# Mutating a helical minibinder against a bacterial phasin

The starting design was a 68-residue minibinder that laid two helices against a largely helical target, a phasin protein from bacteria.

Target sequence: METAKLAKQTLAFQKTMFDNSYNAMLMVQDQSEKVLNSYLDQLPWVTEESKSSLKSSIDMAKQARDDFKKAVEDGFAKFEELIEEK

Starting binder sequence: SDILRRIVRILRGEVRHNEGVVKQLEKDLKEAKDSGDLSKILIKNISALKRFISALEGVISFIEALIP

Computed backbone of the complex, before any changes:
Amino acid sequence: METAKLAKQTLAFQKTMFDNSYNAMLMVQDQSEKVLNSYLDQLPWVTEESKSSLKSSIDMAKQARDDFKKAVEDGFAKFEELIEEK
Amino acid sequence: SDILRRIVRILRGEVRHNEGVVKQLEKDLKEAKDSGDLSKILIKNISALKRFISALEGVISFIEALIP
Repeated sequence: METAKLAKQTLAFQKTMFDNSYNAMLMVQDQSEKVLNSYLDQLPWVTEESKSSLKSSIDMAKQARDDFKKAVEDGFAKFEELIEEK
Repeated sequence: SDILRRIVRILRGEVRHNEGVVKQLEKDLKEAKDSGDLSKILIKNISALKRFISALEGVISFIEALIP
């Protein structure tokens, strides 16, 4: 049935769009982090405690970003499983 | 400070975009007719994305405290 073929094609398209969007976001965030760290290193009044606190916040954002990617990938895998069962 | 303001603007754009995605996912969850695999997938994605947004807001707040 063409419905199963359409579902597989739609899923493949969605995977590609997500991968491209996620990778673009990753590049922007990584570049922003590098710029931020380089700028803060030039400011003598910014304490090591402040830089450590910022690093902690950035690390939490990175973990949540990674968790989101995994959740989306798990969803794609489950949809692919459901399509194959039908 | 111009650099910091640019970084904040980029991050706020990402927050706004992802808040839109959360709203669409919540609409999709409401329209799901059963509590099966689709609902479980949507709940997991919404939860993870909300955590990401919250973390970004924390980074934004920290950077804004550094702007004179």

The binder's first helix rested I3 and L4 on target Y39 and I7 on target V35 and L36, while its E14 hydrogen-bonded to target Q29. The second helix supplied most of the interface, with a hydrophobic stripe running from I41 through A48, L49, F52, A55, V59, F62 and I63 to L66. Alongside it, binder D37, K44 and R51 formed salt bridges with target K78, D74 and D67, respectively.

All structures and binding effects described here came from computation, not experiment. Each mutant was built on the running best and compared with it.

## L to V at position 38

With L to V at position 38, the binder was predicted to bind the target far better. The leucine, in the second helix, had made no steady contact, whereas the valine packed on target F79, and neighboring binder D37 picked up target L82. The shorter, branched side chain probably let this end of the helix settle against the hydrophobic patch. This mutant became the running best.

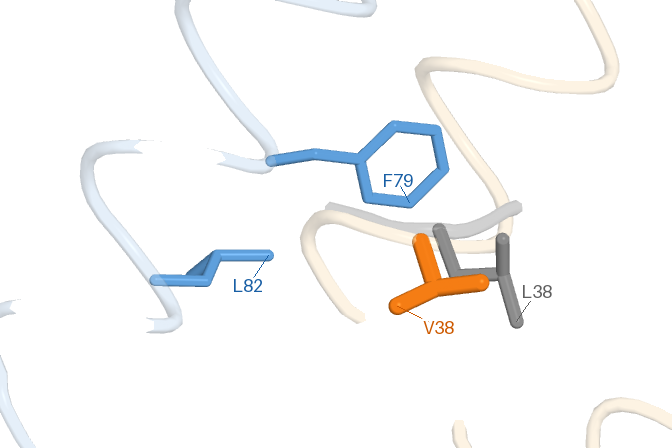
L to V at position 38 near target F79 and L82, with the old side chain in gray, the new one in orange and target residues in blue. Each close-up shows one of several predicted models, with close polar atoms joined by dashes; some don't hold up in repeat predictions, and the text doesn't count them.

## K to E at position 40

Changing K to E at position 40 left predicted binding about the same. Neither side chain made lasting contact with the target, so the charge reversal in the second helix presumably had no partner to attract or repel. The lysine was retained.

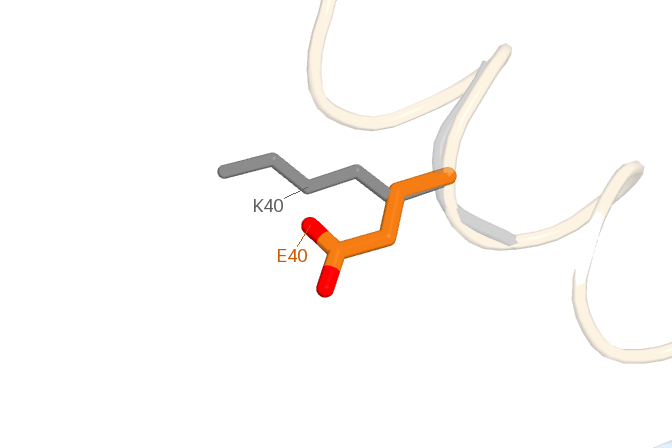
K to E at position 40, with no target residue close enough to be drawn.

## E to S at position 14 and A to F at position 55

Combining E to S at position 14 with A to F at position 55 was expected to leave the binder far less able to bind. Binder E14 had hydrogen-bonded to target Q29 and A55 had rested on target A61, but the mutant could not be placed on the target with confidence. Serine may have been too short to reach, or phenylalanine too bulky to fit. The two effects could not be separated, and both mutations were dropped.

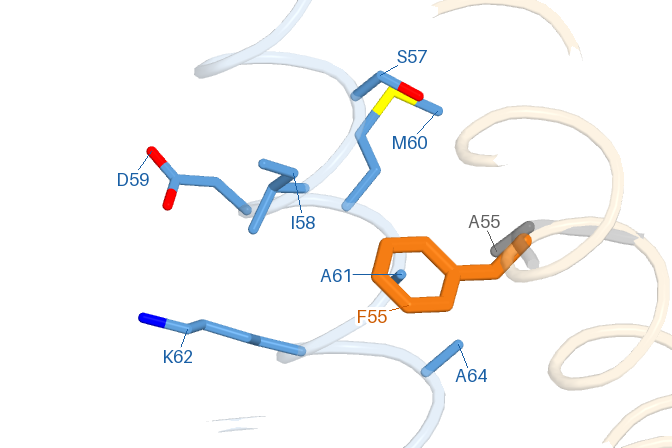
A to F at position 55, laid onto the earlier design's pose, with target residues including S57, M60, A61 and A64.

## E to Q at position 14

The computed verdict on E to Q at position 14 was that it stabilized binding. Like the glutamate, the glutamine packed on target Q29 and hydrogen-bonded to it, so the contacts alone did not explain the gain. A neutral amide keeps the same reach, can both donate and accept hydrogen bonds, and may be easier to bury than a carboxylate. The running best now carried V38 and Q14.

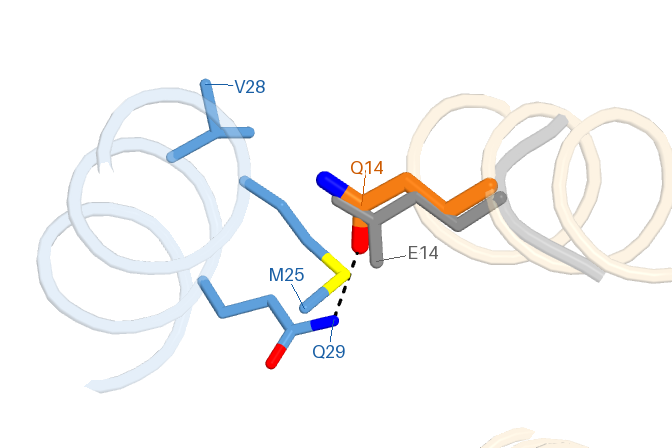
E to Q at position 14, with target M25, V28 and Q29.

## S to V at position 1

The model estimated that S to V at position 1 greatly diminished binding. In the running best, this N-terminal serine only grazed target Y39. The valine made a backbone hydrogen bond to Y39 and packed on target W45, so the visible contacts gave no reason for the loss. The serine stayed.

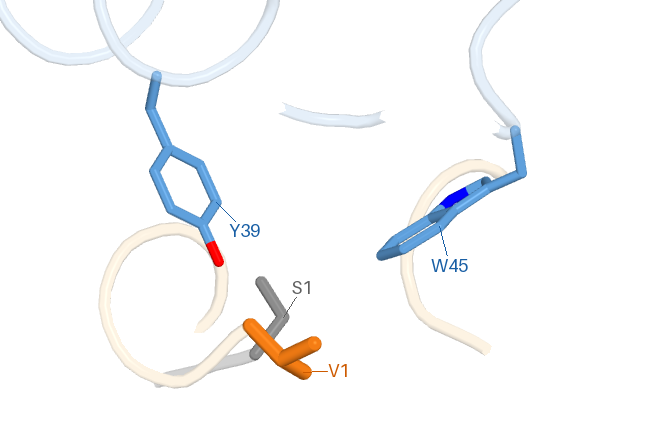
S to V at position 1, with target Y39 and W45.

## F to Q at position 52

Carrying F to Q at position 52, the binder was predicted to bind far worse than the running best. The phenylalanine, midway along the second helix, had packed on target M25, A64 and R65; glutamine kept only R65. Further away, binder N45 lost target V72, and D37 traded target L82 for a salt bridge with K78. The ring probably served as an anchor across the target's helices, filling space that a flexible polar side chain could not. It was kept.

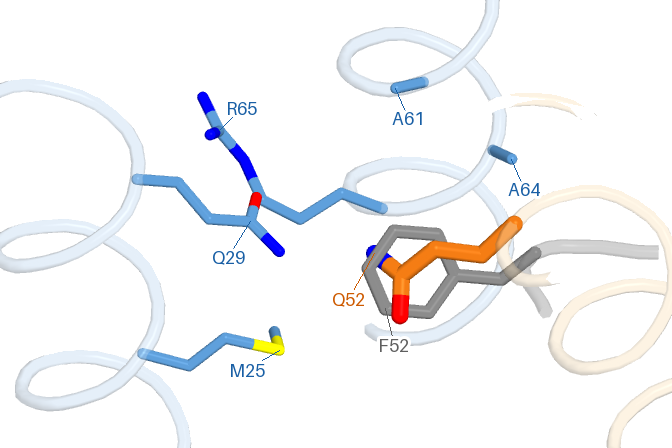
F to Q at position 52, with target residues including M25, A64 and R65.

## I to E at position 41

With I to E at position 41, the modelled binder held the target about as well as before. The isoleucine had packed on target G75 and K78, and the glutamate touched both, along with F79. Its methylene groups may have stood in for the isoleucine, with the nearby lysine making the charge tolerable, although no salt bridge appeared. The mutation was not carried forward.

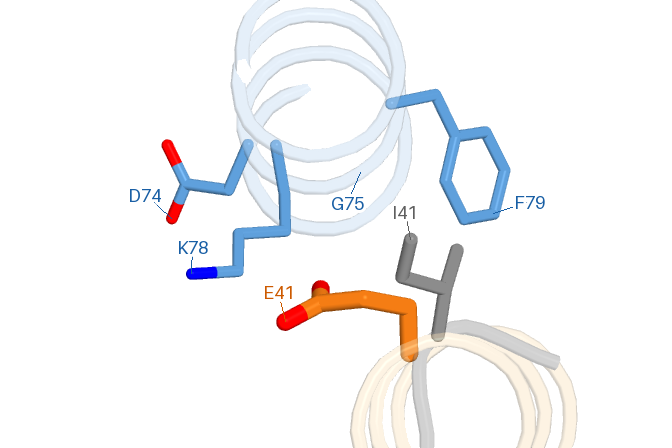
I to E at position 41, with target D74, G75, K78 and F79.

## I to T at position 3

Swapping I to T at position 3 brought essentially no change in predicted binding. Both β-branched side chains packed on target Y39 from the start of the first helix, suggesting that this contact did not need a large hydrophobic group. The running best was unchanged.

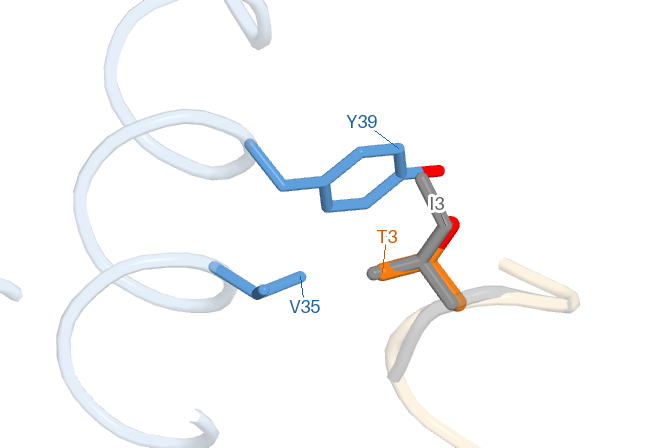
I to T at position 3, with target V35 and Y39.

## A to T at position 55

The mutant with A to T at position 55 was judged computationally to be about as able to bind. Alanine had touched only target A61, while threonine also reached M60 and A64. There seemed to be room for a slightly larger side chain, but the broader contact brought no clear benefit, and the alanine stayed.

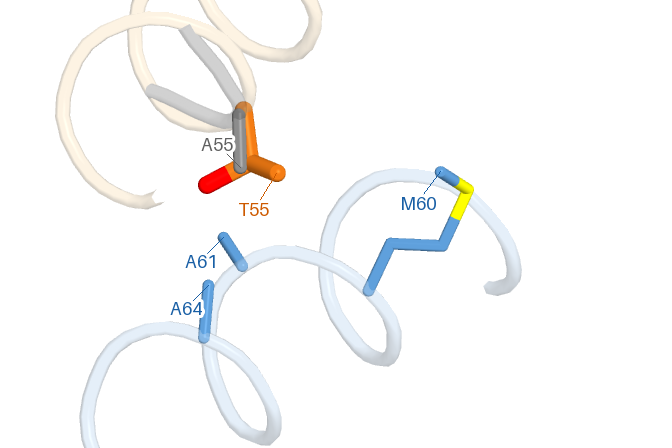
A to T at position 55, with target M60, A61 and A64.

## S to N at position 1

In the calculations, S to N at position 1 destabilized binding, though less severely than valine had. The asparagine also turned serine's glancing contact with target Y39 into a backbone hydrogen bond, so again the contacts did not account for the decline. One possibility is capping of the binder's first helix, a job serine does well, asparagine often reasonably and valine poorly. Serine was retained.

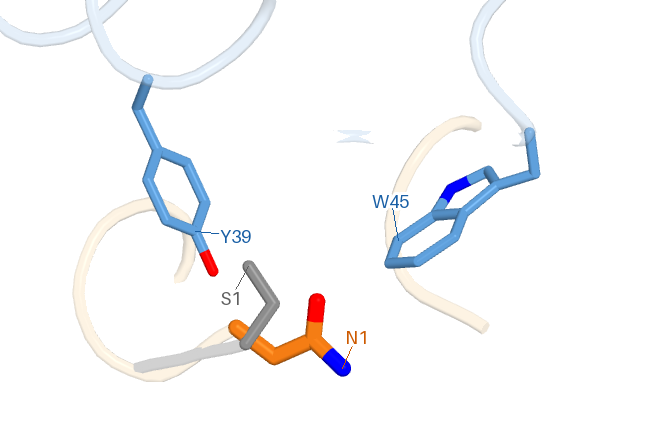
S to N at position 1, with target Y39 and W45.

## L to V at position 4

The model estimated that L to V at position 4 left binding much as it was. Valine preserved leucine's packing on target Y39. Binder I7 gained target S32 and V35, while in the second helix V59 and F62 lost contacts with target S57, and I63 with target L54. These shifts may have roughly cancelled, and the mutation was not adopted.

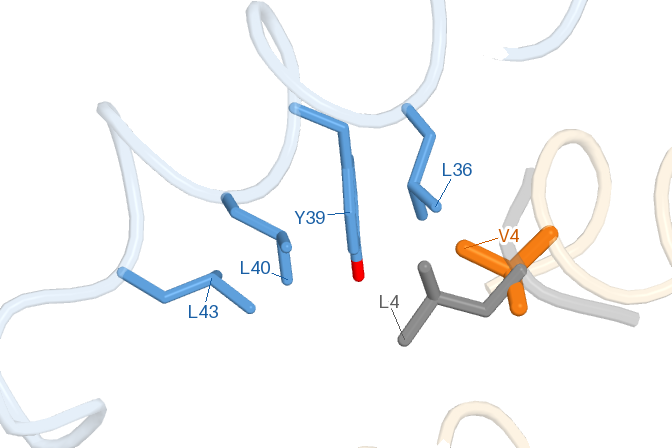
L to V at position 4, with target L36, Y39, L40 and L43.

## Q to R at position 14

Carrying Q to R at position 14, the binder was expected to bind far worse. Where glutamine had packed on target Q29 and hydrogen-bonded to it, arginine left the complex without a reliable modelled arrangement. Its extra length and positive charge may have been hard to accommodate beside target M25 and V28. Glutamine stayed.

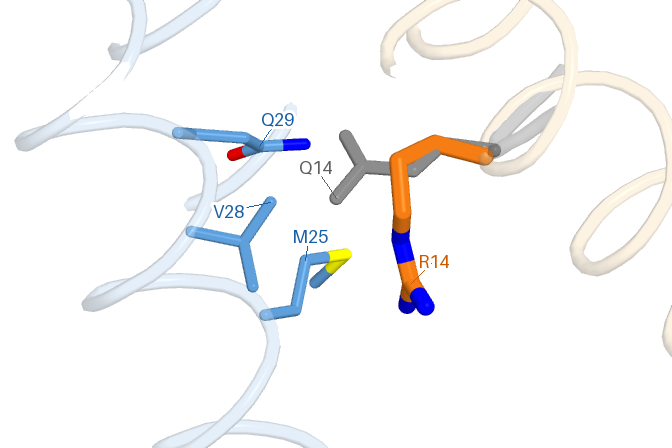
Q to R at position 14, with target M25, V28 and Q29.

## A to Y at position 48 and I to L at position 67

With A to Y at position 48 and I to L at position 67, predicted binding was far weaker. The tyrosine extended alanine's contact with target F68 to D67 and A71, but binder F52 lost target A64, I3 lost Y39 and D37 lost L82. Position 67, in the C-terminal tail, had no steady target contact with either side chain. A bulky ring wedging the helices apart was a plausible cause, though neither mutation was tested alone. Both were discarded.

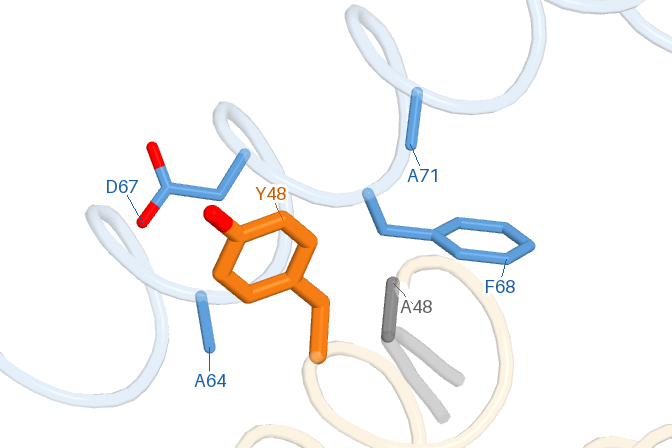
A to Y at position 48, with target A64, D67, F68 and A71.

## I to P at position 3 and N to R at position 45

Introducing I to P at position 3 together with N to R at position 45 improved predicted binding. Proline still packed on target Y39, arginine packed on target V72 as asparagine had, and binder I7 gained target S32 and V35. Proline is well tolerated in the first turn of a helix, and arginine's long aliphatic stem could suit the hydrophobic surface around V72, but the gain could not be assigned to either. Both joined V38 and Q14 in the running best.

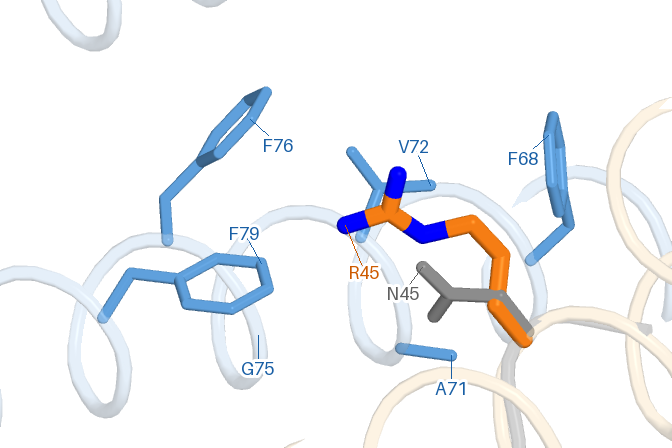
N to R at position 45, with target residues including F68, A71, V72 and F76.

## A to G at position 55

The modelling suggested that A to G at position 55 left the binder far less able to bind. Alanine's methyl group had packed on target A61, whereas glycine only brushed S57, M60 and A61. Binder F52 lost target A64 and I41 lost F79, although R45 gained F68 and A71. Since threonine had been tolerated, the site probably needed at least a small side chain, and glycine may also have loosened the helix. Alanine was kept.

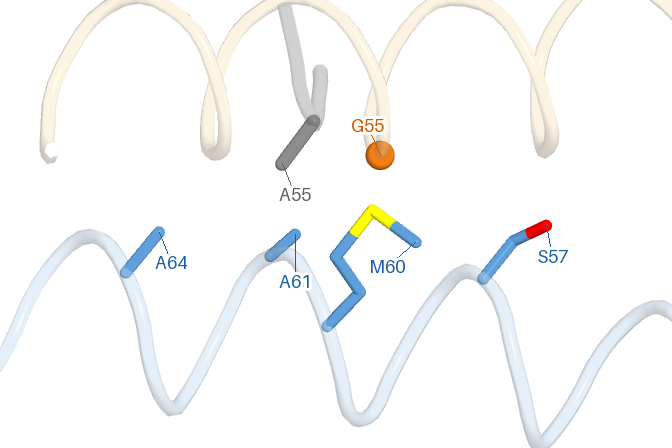
A to G at position 55, with target S57, M60, A61 and A64.

## A to G at position 55 and L to V at position 66

Pairing A to G at position 55 with L to V at position 66 was computed to destabilize binding. Glycine again made only glancing contact around target A61. At the end of the second helix, valine kept leucine's packing on target V46 and its backbone hydrogen bond to W45, but no longer reached L40. The decline was milder than with glycine alone, for reasons the contacts did not reveal, so it could not be blamed on the valine. Neither mutation was kept.

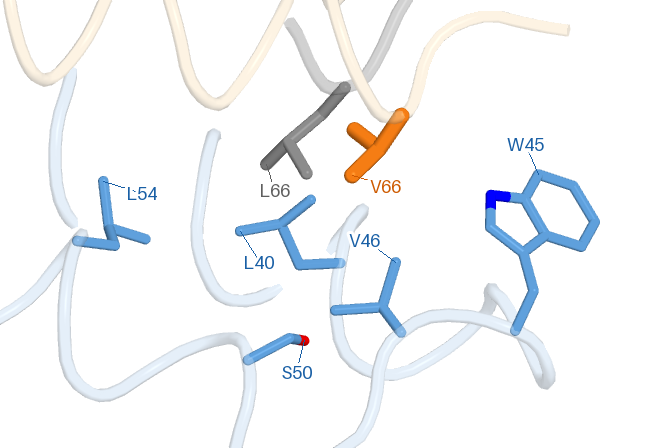
L to V at position 66, with target residues including L40, W45 and V46.

## G to Y at position 58

The model estimated that G to Y at position 58 made little difference to binding. Tyrosine packed on target S57, which glycine had only skimmed, while binder V59 lost its backbone hydrogen bond to that same serine. This position probably lay at the rim of the interface, where a ring could fit without adding much. The running best stood.

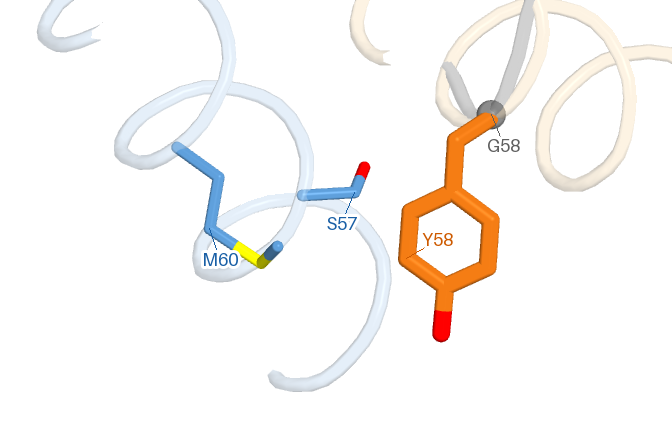
G to Y at position 58, with target S57 and M60.

## Q to A at position 14

Carrying Q to A at position 14, the binder was predicted to bind far worse than the running best. Alanine lost both the packing and the hydrogen bond to target Q29, while binder P3 lost target Y39 and I41 lost F79. Taken with the glutamate and arginine results, this suggested a need for a medium-length polar side chain, preferably uncharged. Glutamine was retained.

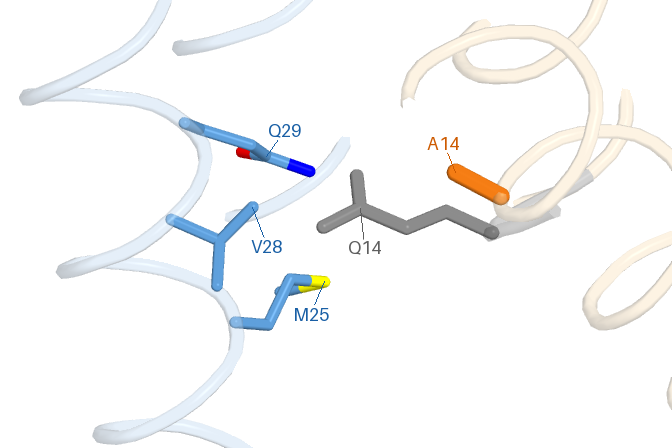
Q to A at position 14, with target M25, V28 and Q29.

## The final design and what the target wants

The best design overall carried I to P at position 3, E to Q at position 14, L to V at position 38 and N to R at position 45. It had a confidently modelled interface and was predicted to bind far better than the starting design.

Final binder sequence: SDPLRRIVRILRGQVRHNEGVVKQLEKDLKEAKDSGDVSKILIKRISALKRFISALEGVISFIEALIP

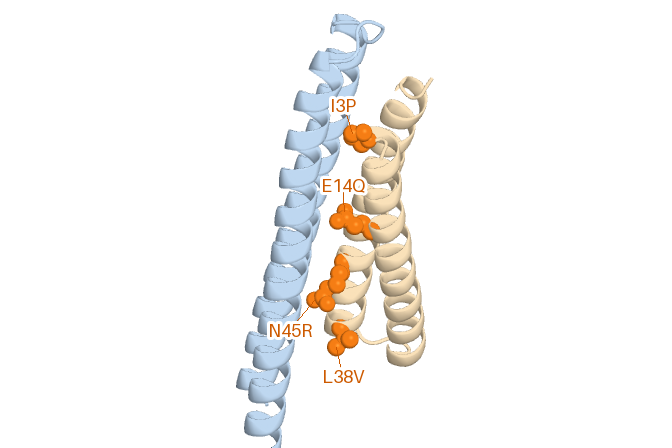
The whole final complex, with the target in pale blue, the binder in pale orange and the side chains that differ from the start as orange spheres.

The predictions favored a binder with a large hydrophobic ring at position 52 against target M25, A64 and R65, a glutamine at 14 to hydrogen-bond with target Q29, and a compact valine at 38 against target F79. Position 55 suited alanine or threonine opposite target A61, and position 48 probably needed to stay small against target F68. Serine was the preferred residue tried at position 1, and P3 and R45 were favored as a pair. Binder I7, L49, V59, F62 and I63 completed the hydrophobic face and K44 paired with target D74, though none of these was varied.

Positions 3, 4, 40, 41 and 58 tolerated the single substitutions tried. The predictions argued against glycine at 55, glutamine at 52, alanine or arginine at 14, and valine or asparagine at 1. Large aromatics at 48 or 55 were also suspect, although each was tested only alongside another mutation. Added contacts did not reliably improve predicted binding; the target appeared to favor side chains sized to let the binder's helices lie closely along it.